The binder covered a mostly helical surface of the FlgN protein from Clostridia, where a stretch of leucines, isoleucines and methionines lay bordered by charged side chains. All structures and binding effects described here were computed, and none were measured.

Target sequence, possibly a single domain: MGNALEQLRKETRDDARLYGCIRELYEQGVPFEELKAVIPDIRRTREQLHMKRMLENNNEVLMQMFSREMSFLLDAKERQEEEQFKKIDQLIRQQQSYRKAAAEAGPIGKLKRLFLPA

Starting design, a 64-residue minibinder: MSVKEILLFKLMKDIALEAIEVTSNKDLRAQFAEIALRVEKLLGGELSEEERRIVDEVEREVSQ

A model of the two together, with the target as the first chain:
């Protein structure tokens, strides 16, 4: 148990912010193997955004570009979540007519899959 | 939402809050505070006491 968190700390290469986020998810029950698998991609994305250099240099041009990119990603994801929620609501209404037929698939599992990307 | 997406948005929030602390540009501070609040709403969590304090200060700044 303690070795998992120490290995996750090593995987984040002493990036305290990344490790803090990973630890929080681990304590919420996300499996160790899933967290370990995503860390390299997250590290690469963080480096590509040059986040530490932007903050240390107080470069307003880079900050504005970063703010715009963050807003774009949020706009897209918020719209996607809203559309998925509408689709789930439609499916739930349709499923009400089939509940007496007793062939109920686990609705929570289906909802989780609908929220997965792409 | 995937674990990878959750982590990216959590890091986005942390970066926005840190950017607030390093710039004096009021428009940028307001933009990053909004980003932090939007991320938190998207993830269904709540800001820590320190995070809330940062956002509250920016919100007071905008109200003046």
């Amino acid at each position: 148990m303690g070795n998992a968190l120490e290995q996750l700390r090593k995987e984040t290469r002493d990036d305290a912010r990344l490790y803090g986020c990973i630890r929080e998810l681990y304590e919420q029950g996300v499996p160790f193997e899933e967290l370990k698998a995503v860390i390299p991609d997250i590290r690469r994305t963080r480096e590509q955004l040059h986040m530490k250099r932007m903050l240390e240099n107080n470069n307003e041009v880079l900050m504005q570009m970063f703010s715009r990119e963050m807003s774009f990603l949020l706009d897209a994801k918020e719209r996607q979540e809203e559309e998925q929620f509408k689709k789930i609501d439609q499916l739930i209404r349709q499923q009400q007519s089939y509940r007496k037929a007793a062939a109920e698939a686990g609705p929570i599992g289906k909802l989780k899959r609908l929220f997965l990307p792409a | 939402m995937s674990v990878k997406e959750i982590l990216l948005f959590k890091l986005m929030k942390d970066i926005a809050l840190e950017a607030i602390e390093v710039t004096s540009n009021k428009d940028l501070r307001a933009q990053f505070a909004e980003i932090a609040l939007r991320v938190e709403k998207l993830l269904g969590g709540e800001l820590s006491e320190e995070e809330r304090r940062i956002v509250d200060e920016v919100e007071r700044e905008v109200s003046q």

The binder's first helix ran across target L25, I42, M51 and M70, while its second followed the target from E60 to E78. Each variant was made from the current lead, initially the starting design, and compared with it.

Put simply, R38→N was predicted to make the binder stick far less tightly. In the second helix, R38 had rested against target L74 and formed salt bridges with D75 and E78. Short, neutral asparagine probably could not replace those links, and the variant had no reliable bound pose.

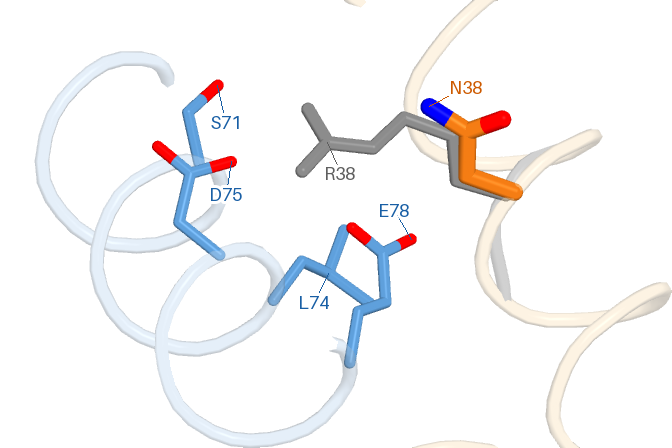
R38→N laid onto the earlier pose near target L74, D75 and E78, with the old side chain gray, the new one orange and target residues blue. Here and below, any dashes link polar atoms that lie close in one sampled model; the text counts only contacts that most of the models share.

L7→V and F9→D were evaluated together, and predicted binding matched the current lead. In the first helix, the smaller V7 kept target I22 and I42 but no longer reached C21 or L25. D9 traded packing against target L74 and K77 for a salt bridge to K77, which binder E5 lost.

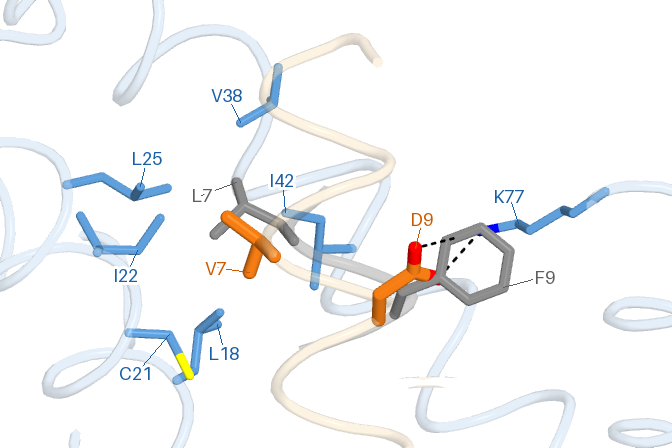
L7→V and F9→D with target C21, I22, L25, I42 and K77.

The variant with L11→R and A16→L performed far worse in the predictions and lacked a trustworthy pose. L11 had lain against target L18 and C21, while A16 only grazed M70. Charge on a nonpolar patch or crowding near M70 might have been responsible, but the two could not be separated.

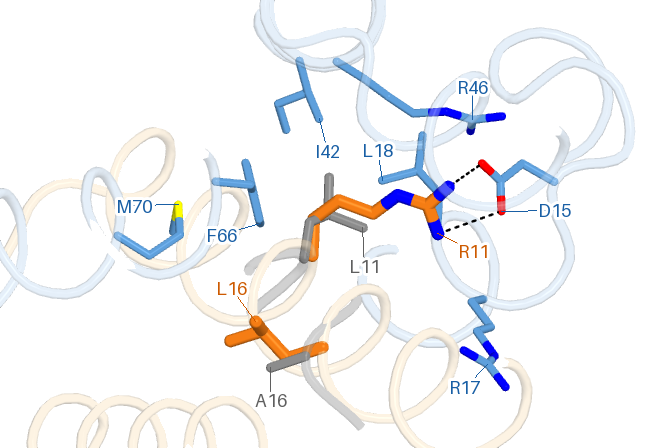
L11→R and A16→L near target L18, F66 and M70.

E5→D with N25→K left modelled binding about as before. The shorter acid in the first helix still paired with target K77. In the loop between the helices, K25 touched target E60 but lost the asparagine's hydrogen bond, and their opposite charges yielded no salt bridge.

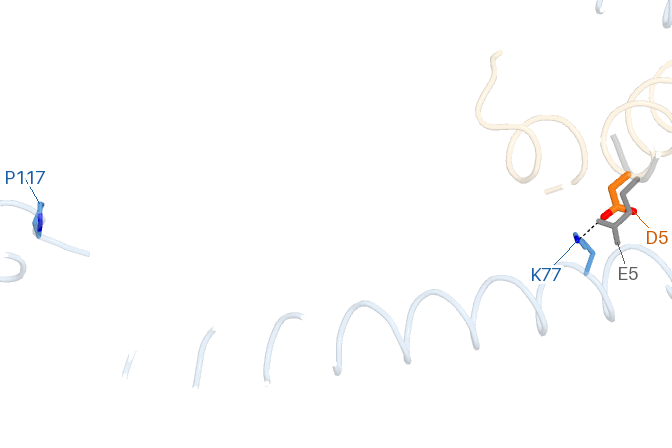
E5→D with target K77 and P117.

With V39→I and L42→A in the second helix, the binder was expected to hold about as tightly as the current lead. I39 met target L74 as valine had, while A42 no longer reached K77, suggesting that this outer contact was dispensable.

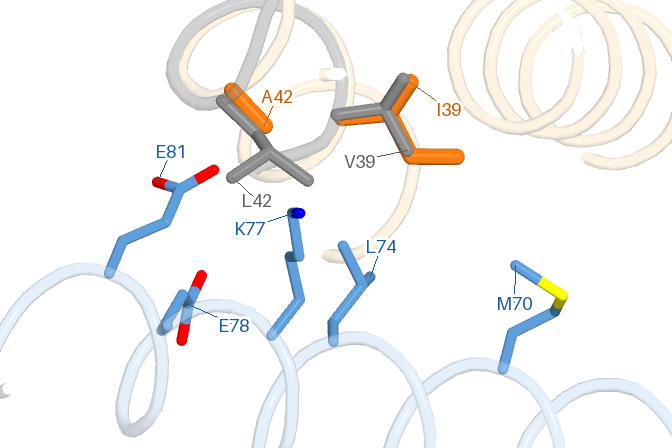
V39→I and L42→A near target L74, K77 and E78.

The K10→Y, L11→K variant performed on par computationally, although its pose shifted. Position 10 lost target C21, E24 and L25, and position 11 left L18 and C21 for Q48. The contacts did not explain why so much could change at no apparent cost.

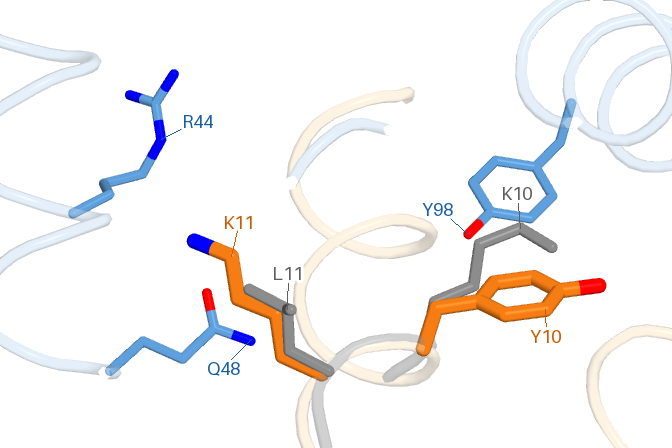
K10→Y and L11→K near target R44, Q48 and Y98, with the old binder laid onto the new pose.

M12→Y with E18→W made little difference to predicted binding. Midway along the first helix, Y12 retained target M70 and L73 but lost L74. W18 gave up target L55 and the R17 salt bridge to lie against R53 and M63, so losses and gains may have balanced.

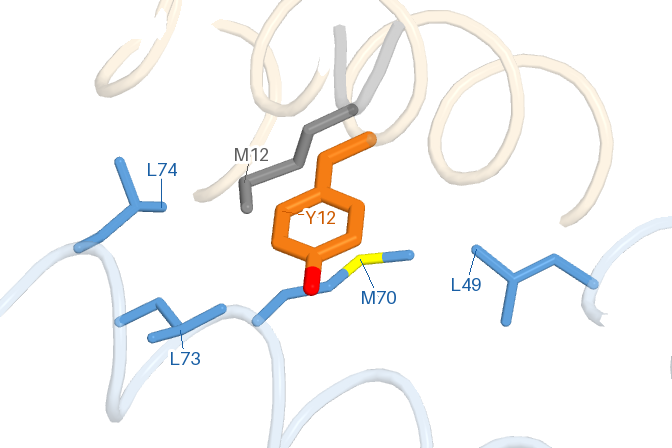
M12→Y with target L49, M70, L73 and L74.

M1→I and R38→M came next, giving a far looser predicted binder with no dependable pose. The N-terminal M1 had touched target K77. Methionine at 38 offered length but no charge for target D75 and E78, which echoed the asparagine result, though the terminal substitution may have contributed.

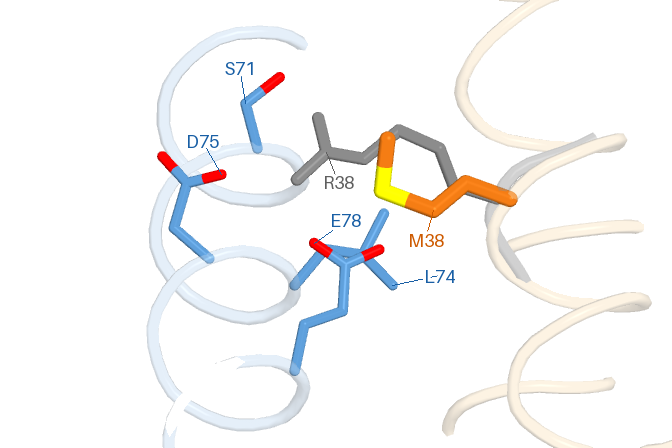
R38→M laid onto the earlier pose near target L74, D75 and E78.

The A16→F variant performed worse than the current lead in the model. Where alanine had only brushed target M70, the ring contacted F66, S67 and M70. However, binder I15 lost M70 and binder M12 lost L74, suggesting that the added bulk displaced its neighbors.

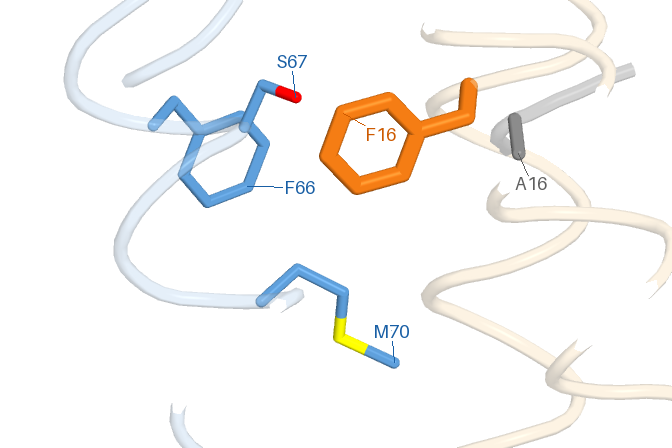
A16→F with target F66, S67 and M70.

E5→Q with V22→M was predicted to leave the grip much as it was. Q5 replaced the salt bridge to target K77 with a hydrogen bond. At the end of the first helix, M22 stayed against target L55 but lacked the backbone hydrogen bond to N58. Neither lost bond appeared essential.

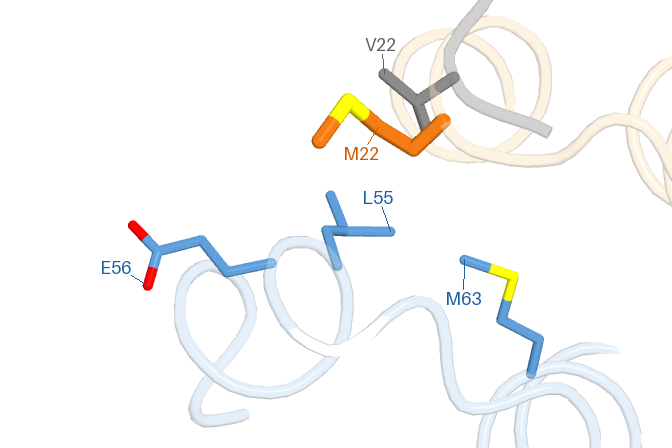
V22→M near target L55, E56 and M63.

K10→E produced a binder about as tight as the current lead, by computation. Lysine had lain across target C21 and L25 and paired with E24, whereas glutamate merely skimmed C21. That salt bridge therefore seemed to contribute little.

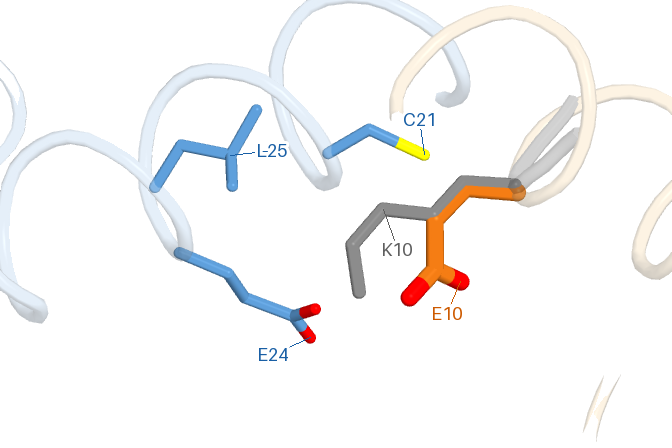
K10→E with target C21, E24 and L25.

The S2→Y, E18→Y variant performed on par in the predictions. Position 2 stayed clear of the target, and Y18 lost the glutamate's contacts with target R17 and L55. Binder D14 took over the R17 salt bridge, perhaps compensating.

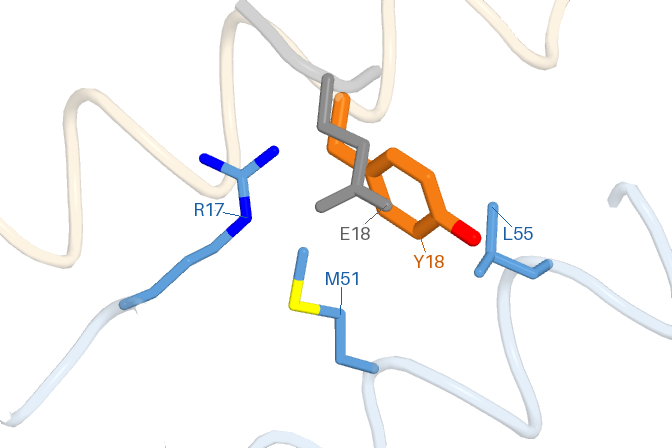
E18→Y near target R17, M51 and L55.

M1→Y with R38→L made modelled binding far weaker, leaving no credible pose. Leucine might suit target L74 but could not pair with D75 or E78. Position 1 again confounded the result, yet asparagine, methionine and leucine at 38 all pointed to a need for arginine's charged tip.

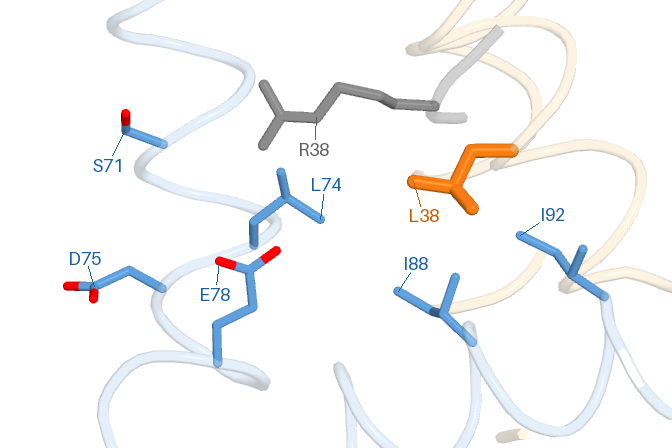
R38→L laid onto the earlier pose near target L74, D75 and E78.

K4→R and K10→M together gave a tighter predicted binder, which became the current lead. R4, at the start of the first helix, preserved the salt bridge to target D41. M10 gave up the E24 salt bridge and packed against C21, E24 and L25. A nonpolar chain plausibly suited that patch, but neither substitution was tested alone.

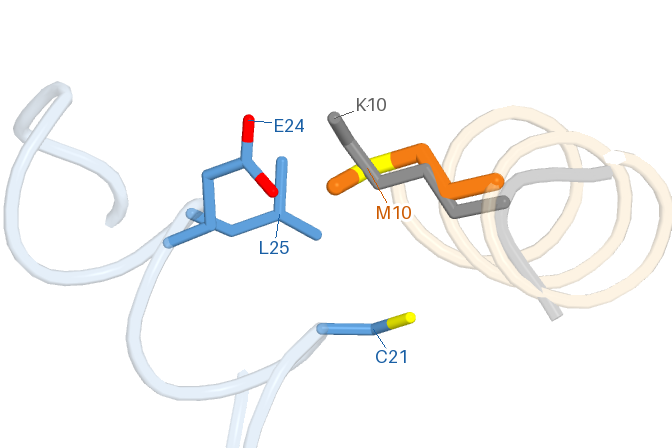
K10→M with target C21, E24 and L25.

The V22→K, V39→L variant outperformed the current lead in the model, and both substitutions were carried forward. K22 kept the backbone hydrogen bond to target N58 and laid its chain against L55, a contact valine had lost in the current lead. L39 remained on target L74. New hydrogen bonds joined binder R4 to target T45 and binder T23 to target E60, so the gain may have been spread across the interface.

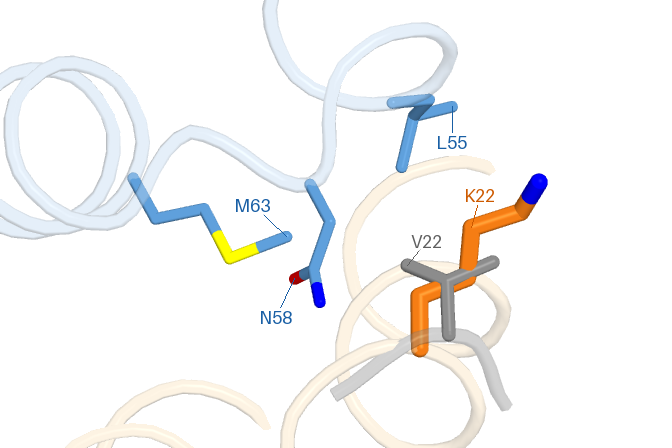
V22→K with target L55, N58 and M63.

M12→G was predicted to make the binder stick more tightly and was kept. Methionine had pressed against target M70, whereas glycine only grazed M51, F66 and M70. In the second helix, L39 gained target M70 and L42 gained L74. Removing the side chain may have let that helix settle closer, although the earlier tolerance of tyrosine argued against a simple size rule.

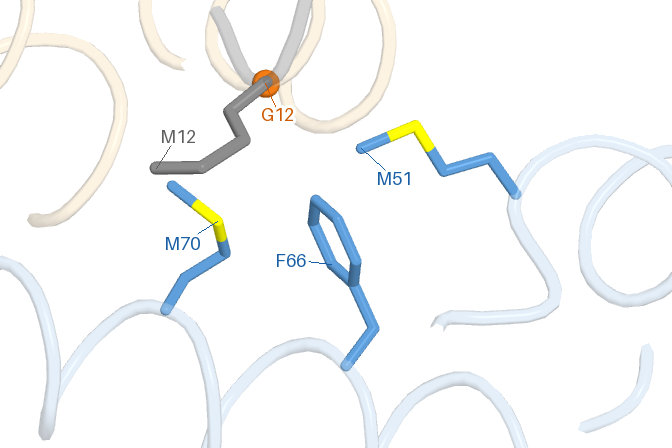
M12→G with target M51, F66 and M70.

I15→T yielded a tighter computed binder and became the current lead. The smaller, more polar threonine in the first helix retained target M51 and F66 but released R17 and L55, while binder L11 gained R46. Less bulk may have eased the fit, but the contacts offered no firm explanation.

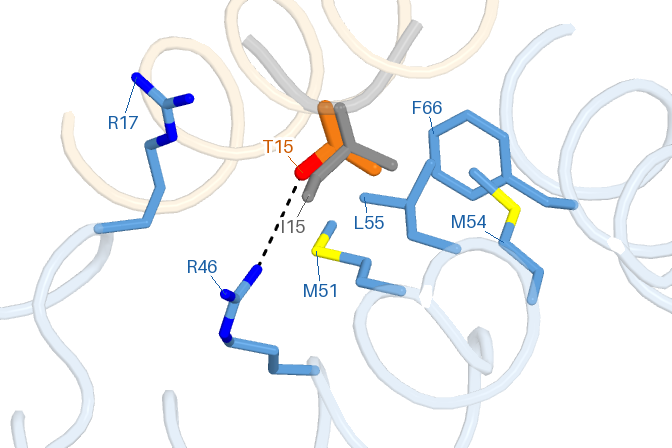
I15→T with target R17, M51, L55 and F66.

The L11→F, G12→N variant performed far worse in the predictions. F11 kept target R17, L18, C21 and R46 but exchanged M51 for I42, and N12 pressed against M70. Binder R4 lost its hydrogen bond to target T45. Either the rigid ring or a polar amide on methionine could have disturbed the fit.

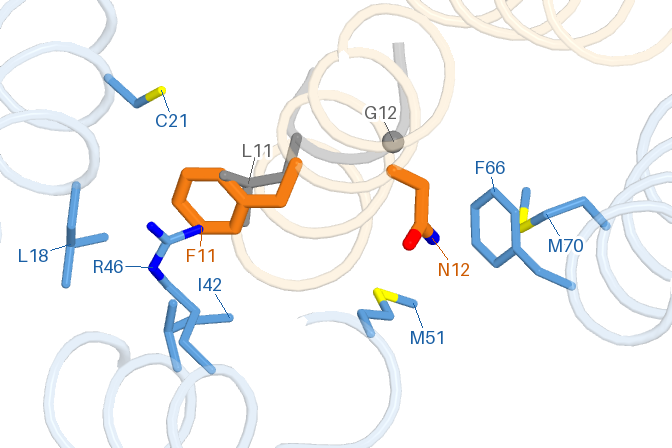
L11→F and G12→N with target L18, C21, I42, R46, M51 and M70.

The best design overall carried K4→R, K10→M, M12→G, I15→T, V22→K and V39→L. It had a confidently modelled interface and was predicted to bind far better than the starting design.

Final sequence: MSVREILLFMLGKDTALEAIEKTSNKDLRAQFAEIALRLEKLLGGELSEEERRIVDEVEREVSQ

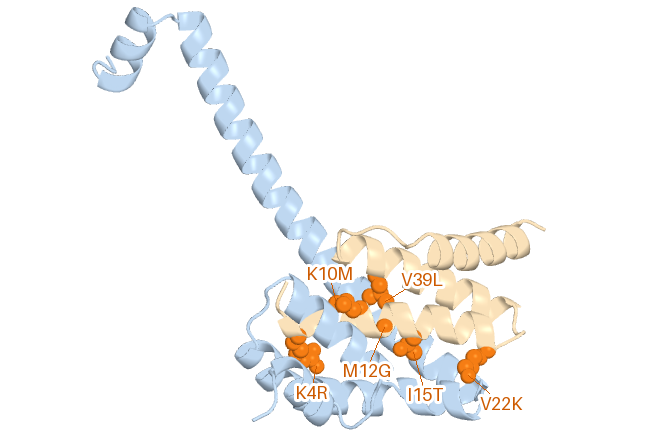
The final complex, with the target pale blue, the binder pale orange and the side chains that differ from the start as orange spheres.

The predictions favored, most clearly, arginine at binder position 38, facing target D75 and E78. Nonpolar binder residues carried much of the remaining interface: L7 and L11 around target L18, C21 and I42, and L28, F32, I35 and L39 along the stretch from M63 to L74. They also favored small residues at binder positions 12, 15 and 16, near target M51, F66 and M70. R4 with M10, and K22 with L39, were supported as pairs, while the salt bridges from binder positions 5, 10 and 18 appeared replaceable. The changes to avoid were a neutral residue at 38, bulk at 16, and the combinations L11→R with A16→L and L11→F with G12→N.